# A helical minibinder against a Vagococcus DUF5067 protein

The starting design is a 75-residue, three-helix minibinder that lies against a DUF5067 domain-containing protein from Vagococcus sp., mostly along its third helix. All structures and outcomes here are computed predictions, untested by experiment.

Target: VVKDSESSYDSSKRVLKSPTFELTFLSAELKKDIDGNDSWYVYANIKNLSKESITPDSIWNAYLKFSDKEKSDEALYQQVLPKKDLDGSEYKTAIDNMSKEIKPNETMKVGVFYALPKDKSIFLSVINEDMTVFHTEELSIPFK

Starting design: MERKKELLKIAKKLLKRIYPTVPKELRPKFRENMKEELKKYGITSLQDVLKIFKKLNKKFSKLFKEWAEKKREEQ

Here is the predicted structure of the unmutated complex.
Amino acid sequence: VVKDSESSYDSSKRVLKSPTFELTFLSAELKKDIDGNDSWYVYANIKNLSKESITPDSIWNAYLKFSDKEKSDEALYQQVLPKKDLDGSEYKTAIDNMSKEIKPNETMKVGVFYALPKDKSIFLSVINEDMTVFHTEELSIPFK
Amino acid sequence: MERKKELLKIAKKLLKRIYPTVPKELRPKFRENMKEELKKYGITSLQDVLKIFKKLNKKFSKLFKEWAEKKREEQ
């Protein structure tokens, strides 16, 4: 039996709210990867609303998908930032945070670095607990 | 039997969310990790599927981080 989602997405505030977490997209920017390929980086805050620790990787990959087409089984793949952009930067901290645990009531800033599609069209799909997409929108990169 | 088939469908859906984001160079190793995790566990509930999904996310994060650091050292 599939239940309706208890999660919601506010496009104007860029907030995904679920019973166990709140994820807010903060900004996205264009950058080159280590090989000079067009790429983009996105920051978000994840607040743990549950009584157990949560892991950003699992939240991100379960509830979000970025793709080059509105309805696609494919997703954009992750890219490598060059050392000059990473060392001593908040990018390093945010990327490292993806694999850490967020304790109850804590907030952690995370980030993921993605390939930029050739036609530069990027779509966000937001997914509920029953594994169905309940929201899709085209993103304009960069944003703040 | 039908419940297990349905749980495998859900597991496939979740793995499709990780696998396409895996850089092509890392896909062979990630596939090995997927096979090993699926062999280790009986899948009798949605919680089993989510547990495997969480473990695979952690293994991917570690694999990607190590690979990225190696690429940066070669820069």

The binder's third helix runs from Phe53, against target Asn61 and Ala62, through Phe60, Phe64, Trp67 and Ala68, over the target loop bearing Gln78 and Val80, to Lys71 and Arg72 by target Ile34. Its first helix presents Ile10, Leu14 and Arg17 to target Met131. Each mutant is built on, and compared with, the best design so far, called the current lead.

## R17I

Binder Arg17, in the first helix, rests against target Ile127 and hydrogen-bonds to the backbone of Met131. Predicted binding strength for R17I seems level with the current lead, which stays the starting design. Isoleucine touches both target residues, and binder Ile18 gains contact with target Asn61. Added packing may offset the lost hydrogen bond.

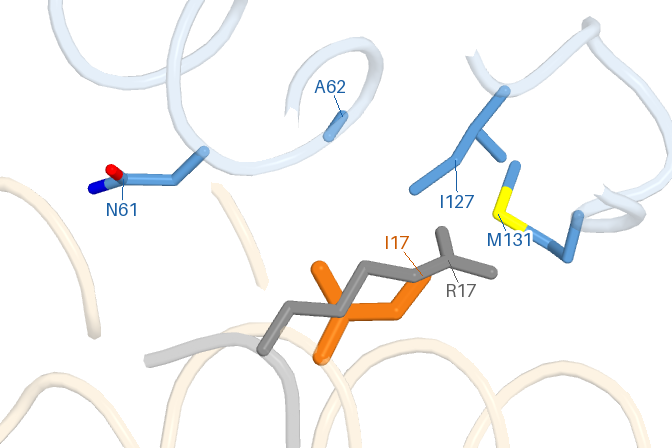
R17I near target Ile127 and Met131, with the old side chain gray, the new one orange and target residues blue. Each close-up shows one of several predicted models, with close polar atoms joined by dashes; the text follows the consensus of the predictions, so the two can differ.

## I10L+R17V+F53L

Binder Ile10 touches target Met131, Arg17 meets Ile127 and Met131, and Phe53 covers Asn61 and Ala62. With I10L+R17V+F53L, predicted binding weakens, and the swaps are dropped. The mutant has no reliable placement on the target. Shrinking two side chains may leave gaps, but no single swap can be blamed.

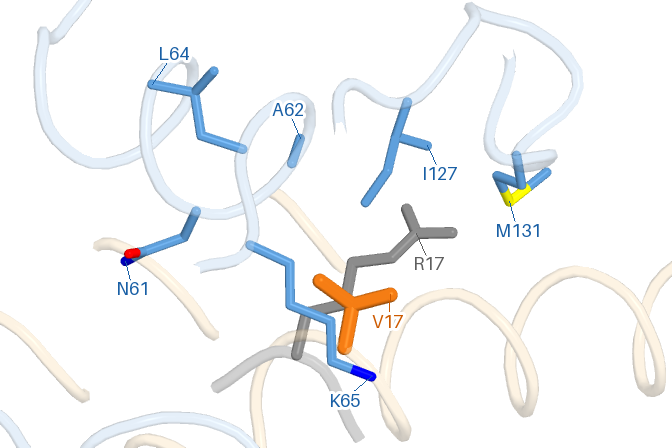
R17V with target Asn61, Lys65, Ile127 and Met131.

## F53Y+A68P+K71E

Along the binder's third helix, Phe53 meets target Asn61 and Ala62, Ala68 meets Val80, and Lys71 lies against Ile34 while forming a salt bridge with Asp35. Introduced together, the swaps are a large predicted setback and are not kept. No dependable pose emerges. Proline tends to break helices and glutamate could repel target Asp35, though neither effect is isolated.

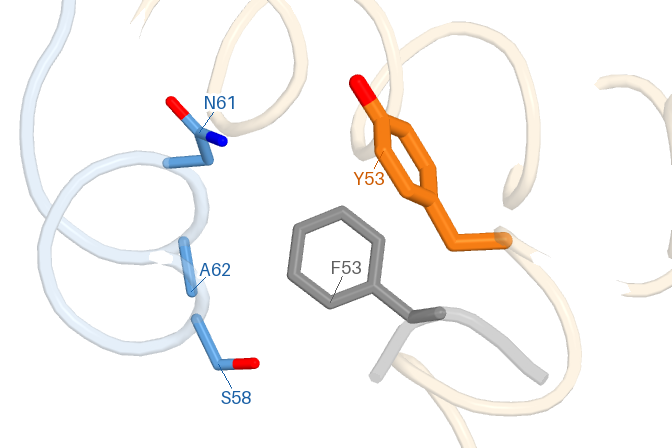
F53Y laid onto the earlier design's pose, by target Ser58, Asn61 and Ala62.

## K71M

Binder Lys71 offers its hydrocarbon stem to target Ile34 and its charge to Asp35. Swapped into the current lead, K71M does not appreciably alter modelled binding and is not adopted. Methionine keeps the contact with target Ile34 without the salt bridge, suggesting that the charge pair adds little.

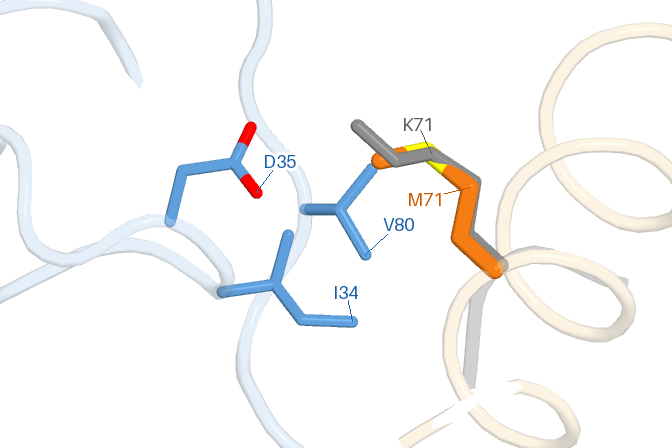
K71M with target Ile34, Asp35 and Val80.

## T21K

Binder Thr21, in the loop after the first helix, only brushes target Ala75 through Gln78. Expected binding strength for T21K seems level with the current lead, which stands. Lysine grazes the same stretch plus target Asn61, while binder Pro20 loses contact with target Ala75. The longer side chain apparently finds no firm partner.

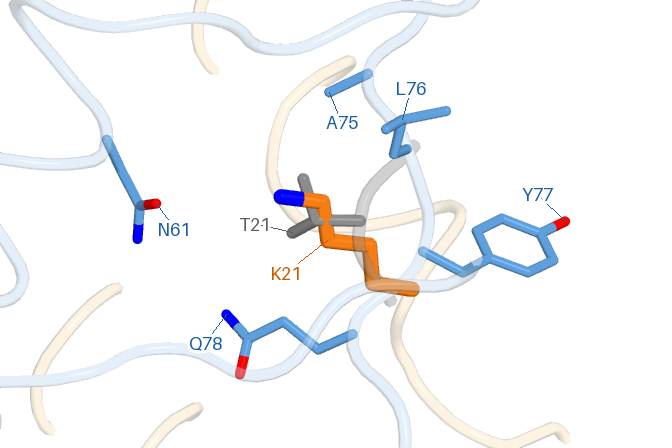
T21K with target Asn61 and Ala75 through Gln78.

## K16N+F64L+W67I

Binder Lys16 skims target Asp73, Phe64 lies against Gln78, and Trp67 against Val80. With K16N+F64L+W67I, modelled binding weakens, so the current lead stays. The mutant's position on the target is uncertain. Replacing two aromatic rings with smaller side chains may uncover the target loop, although K16N could also contribute.

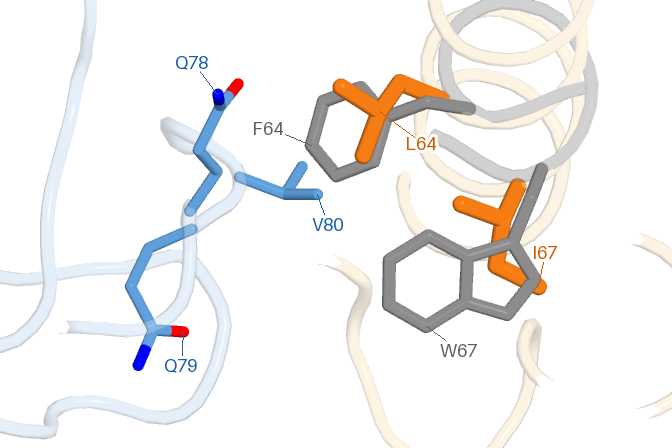
F64L and W67I with target Gln78, Gln79 and Val80.

## L50V

Binder Leu50, in the third helix, makes no lasting contact with the target. L50V is predicted to be a neutral change for binding and is left out. Valine makes no steady contact either, which probably explains the tolerance.

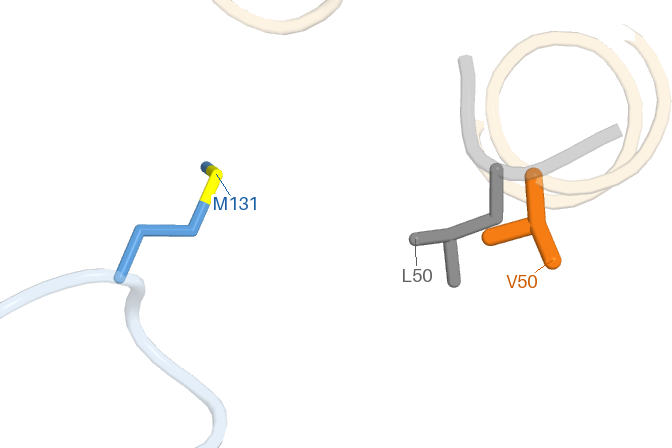
L50V with target Met131.

## K71V

This swap returns to binder Lys71, the partner of target Ile34 and Asp35. Placed in the current lead, K71V leaves computed binding about the same and is not retained. Valine still reaches target Ile34. As with methionine, a nonpolar contact seems sufficient without the salt bridge.

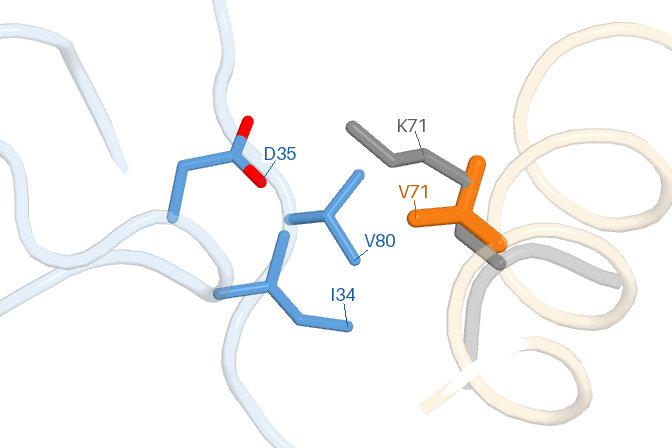
K71V with target Ile34, Asp35 and Val80.

## F53R

The ring of binder Phe53 sits against target Asn61 and Ala62. Predicted binding strength for F53R seems lower than for the current lead, and the swap is discarded. Arginine makes only glancing contact with target Ala62. A flexible, charged side chain probably cannot cover this helical surface as the flat ring does.

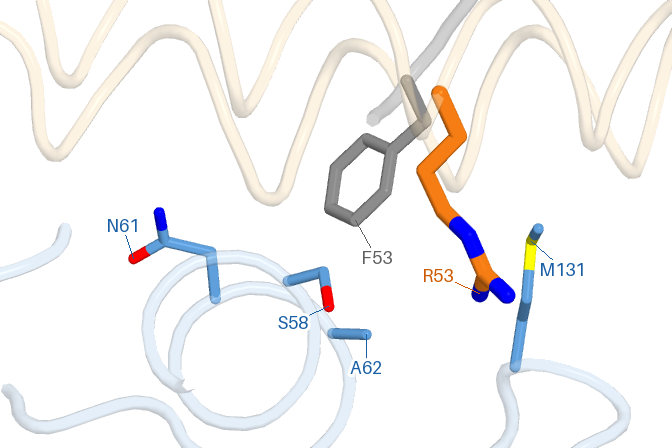
F53R with target Ser58, Asn61, Ala62 and Met131.

## I10L

Binder Ile10, in the first helix, leans on target Met131. With I10L, predicted binding holds steady, and the current lead is unchanged. Leucine keeps the contact, so the exact branching seems unimportant. This also suggests that I10L alone does not explain the loss in I10L+R17V+F53L.

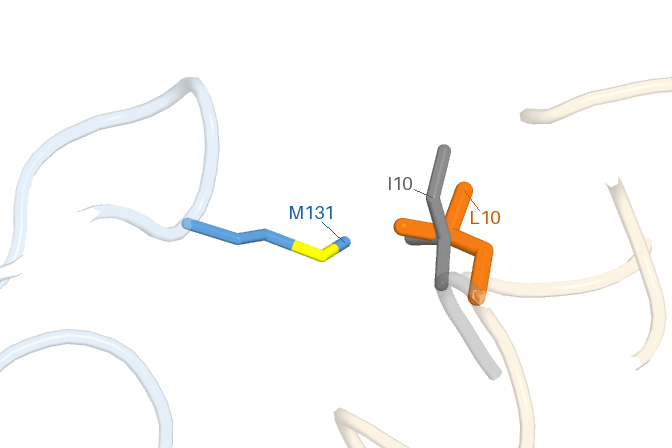
I10L with target Met131.

## I10G+K54M+F64Y

Binder Ile10 meets target Met131, Lys54 lightly touches Ser58, and Phe64 rests on Gln78. Introduced together, the swaps are a predicted setback and are dropped. Glycine scarcely reaches target Met131, methionine only grazes Ser58, and tyrosine trades packing against Gln78 for a hydrogen bond to the Gln79 backbone. Lost packing or glycine's poor helix-forming tendency could be responsible.

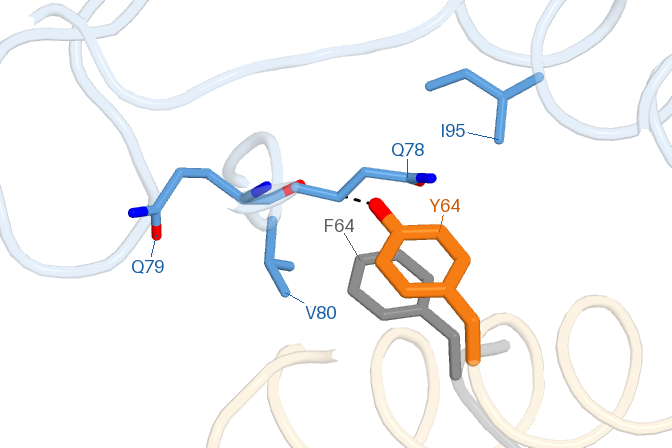
F64Y with target Gln78, Gln79, Val80 and Ile95.

## W67F

Binder Trp67 lies over target Val80. Swapped into the current lead, W67F does not noticeably alter expected binding and is not taken up. Phenylalanine still covers target Val80, though binder Ile10 loses its contact with target Met131. The smaller ring appears adequate here.

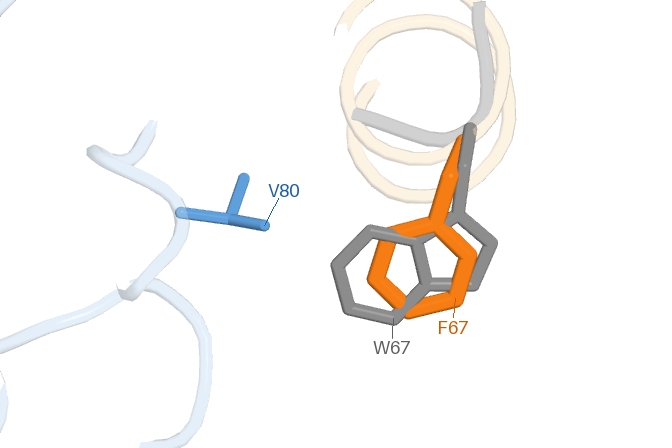
W67F with target Val80.

## R72F

Binder Arg72, late in the third helix, lies among target Ile34, Val80, Lys83 and Leu86 and hydrogen-bonds to the Leu81 backbone. Predicted binding strength for R72F seems higher than for the current lead, and this mutant takes its place.

Phenylalanine keeps the packing without the hydrogen bond. Elsewhere, binder Thr21 gains a hydrogen bond to the target Leu76 backbone and binder Asn57 gains one to target Ser58, while binder Ser61 loses its bond to target Asp57. A ring plausibly suits this largely nonpolar patch, but the gain may also reflect those distant adjustments.

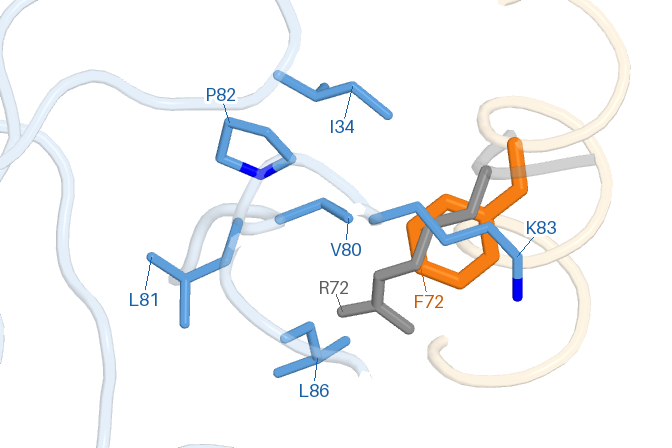
R72F with target Ile34, Val80, Leu81, Lys83 and Leu86.

## L14E+A68E+K71L

Binder Leu14 touches target Met131, Ala68 touches Val80, and Lys71 meets Ile34, Val80 and Asp35. With L14E+A68E+K71L, predicted binding weakens sharply, so R72F remains the current lead. No trustworthy complex is modelled. Since position 71 tolerates other nonpolar residues, the likelier cause is glutamate facing hydrophobic target side chains at either or both of the other positions.

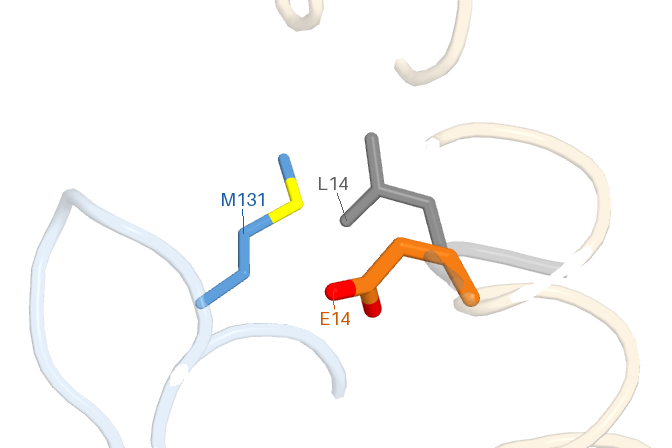
L14E laid onto the earlier design's pose, by target Met131.

## S61R

In the current lead, binder Ser61, midway along the third helix, only brushes target Ser99. Introduced into this binder, S61R is a predicted improvement, and the new current lead is S61R+R72F.

Arginine forms a salt bridge with target Asp57, hydrogen-bonds to Gln78 and lies against Ser99. Binder Lys58 and Lys65 also gain salt bridges with target Glu101 and Asp96, respectively. Length and positive charge probably let arginine engage polar groups that serine reaches poorly.

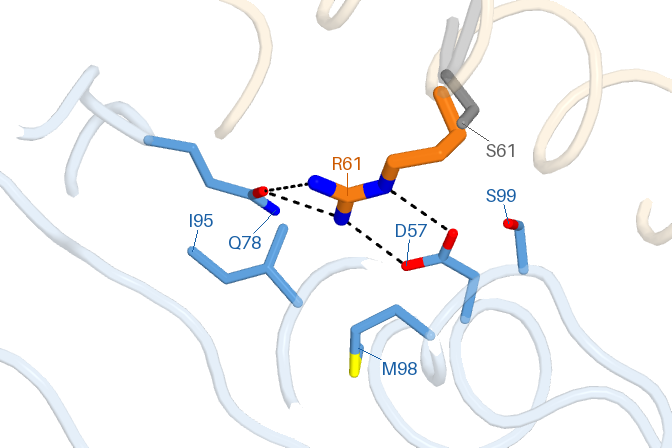
S61R with target Asp57, Gln78, Met98 and Ser99.

## R17M+P20D+T21P

Binder Arg17 rests on target Ile127 and Met131, Pro20 touches Ala75, and Thr21 hydrogen-bonds to the backbones of Leu76 and Gln78. Swapped into the current lead, R17M+P20D+T21P boosts modelled binding, and all three swaps are carried forward.

Methionine lies against target Asn61, Lys65 and Ile127, while aspartate only skims the loop around Ala75. Binder Pro21 takes over the contact with target Ala75 and keeps the backbone-to-backbone bond with Gln78. Binder Lys13 and Lys16 gain hydrogen bonds to the backbones of target Met131 and Asp73, respectively, though the bond to Ser58 and the salt bridges to Glu101 and Asp96 are lost. Proline may stiffen the binder loop and methionine may fit more snugly, but the credit belongs to the set.

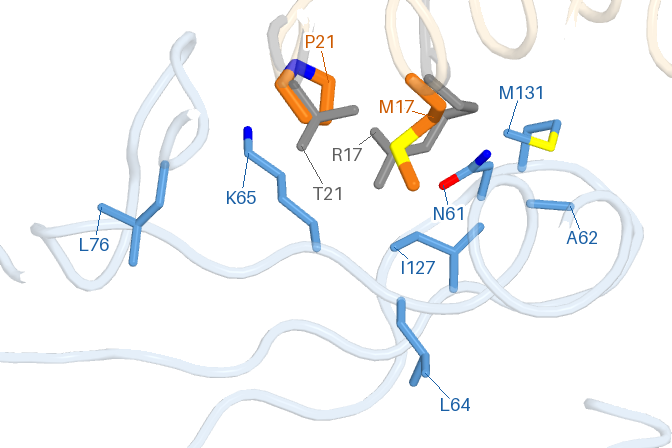
R17M and T21P with target Asn61, Lys65, Leu76, Ile127 and Met131.

## K39A+F53D+F72R

Binder Lys39, in the second helix, has no steady target contact. Phe53 covers target Ser58, Asn61 and Ala62, and Phe72 meets Ile34, Val80, Lys83 and Leu86. Predicted binding strength for this mutant seems far lower than for the current lead, which stands.

Alanine has no steady contact either, aspartate merely grazes target Ser58, and arginine keeps the packing while regaining the bond to the Leu81 backbone. Binder Pro21 and Arg61 also lose some packing. Given the F53R result, losing the ring at position 53 is a plausible cause.

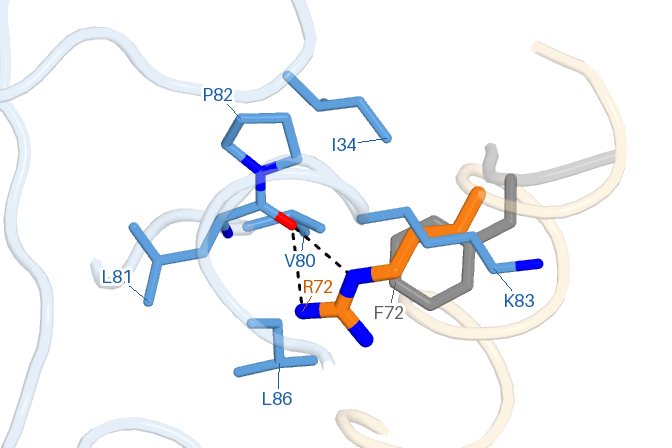
F72R with target Ile34, Val80, Leu81, Lys83 and Leu86.

## F72R

This mutant changes only binder Phe72, which sits among target Ile34, Val80, Lys83 and Leu86. With F72R, computed binding holds steady, and the current lead keeps phenylalanine.

Arginine touches the same residues and bonds to the target Leu81 backbone. Binder Lys65 regains its salt bridge with target Asp96, while binder Arg61 and Phe64 lose some packing. Phenylalanine's earlier advantage thus seems to depend on the rest of the binder, and the preceding mutant's loss more likely comes from F53D, with K39A not excluded.

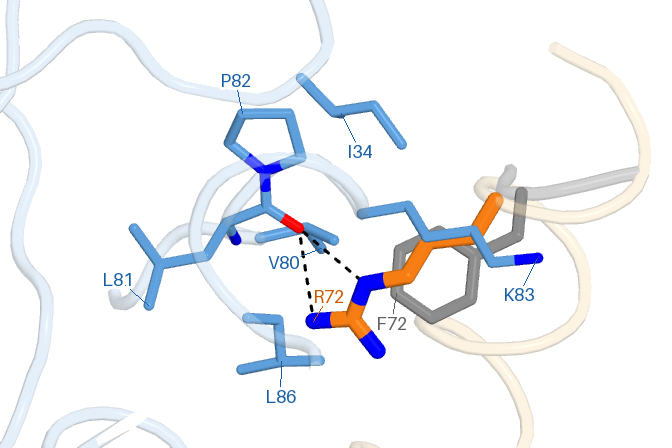
F72R with target Ile34, Val80, Leu81, Lys83 and Leu86.

## I10K

In the current lead, binder Ile10 only lightly touches target Met131. Introduced here, I10K is a large predicted setback and is discarded.

Lysine finds no steady partner, and the pose shifts. Binder Lys13 loses its bond to target Met131, and binder Leu14 and Met17 lose contact with target Ala62 and Asn61, respectively. The faint original contact hardly explains so large an effect, but a charge here may unsettle the seating of the first helix.

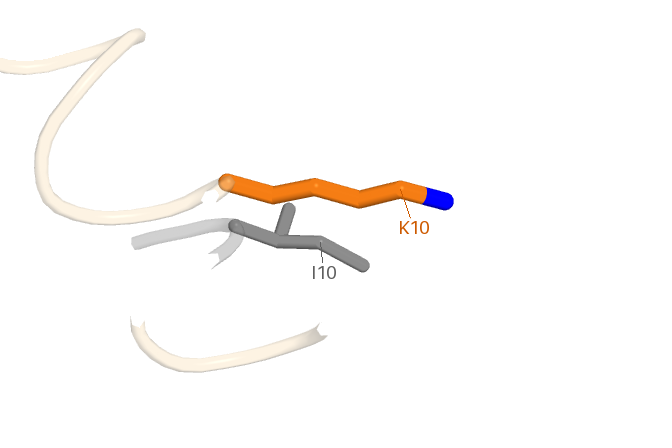
I10K, with the old binder laid onto the new pose and no target residue close enough to draw.

## The final design

The best design overall is R17M+P20D+T21P+S61R+R72F. It has a confidently modelled interface and is predicted to bind far better than the starting design.

Final design: MERKKELLKIAKKLLKMIYDPVPKELRPKFRENMKEELKKYGITSLQDVLKIFKKLNKKFRKLFKEWAEKKFEEQ

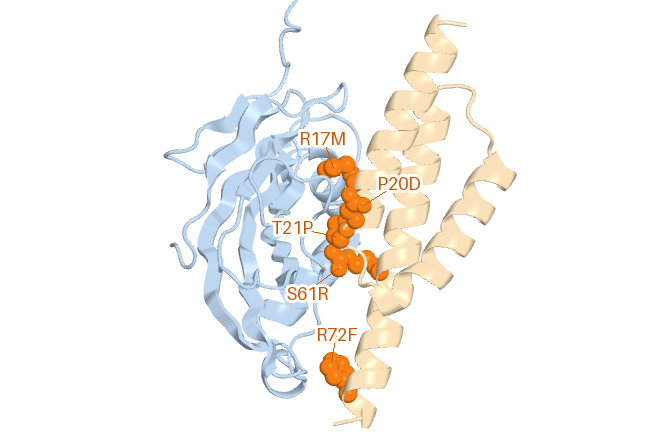
The final complex, with the target pale blue, the binder pale orange and side chains that differ from the start as orange spheres.

## What this target wants

The predictions favor a binder whose third helix supplies broad packing. That means phenylalanine at binder position 53 for target Asn61 and Ala62, and Phe60, Phe64, an aromatic residue at 67 and the small Ala68 along the target's Gln78 to Val80 loop. Arginine is favored at binder position 61, within reach of target Asp57 and Gln78. Near target Ile34, position 71 accepts lysine, methionine or valine, and position 72 takes phenylalanine or, in the final background, arginine.

On the first helix, the predictions favor nonpolar side chains at binder positions 10 and 14, facing target Met131. Met17, Asp20 and Pro21 are favored as a set, with Pro21 holding a backbone bond to target Gln78.

The clearest things to avoid are lysine at binder position 10 and a charged replacement for Phe53. Glutamate at 14 or 68, proline at 68, glycine at 10 and removal of the rings at 64 and 67 also look unfavorable, though that evidence comes only from combined swaps.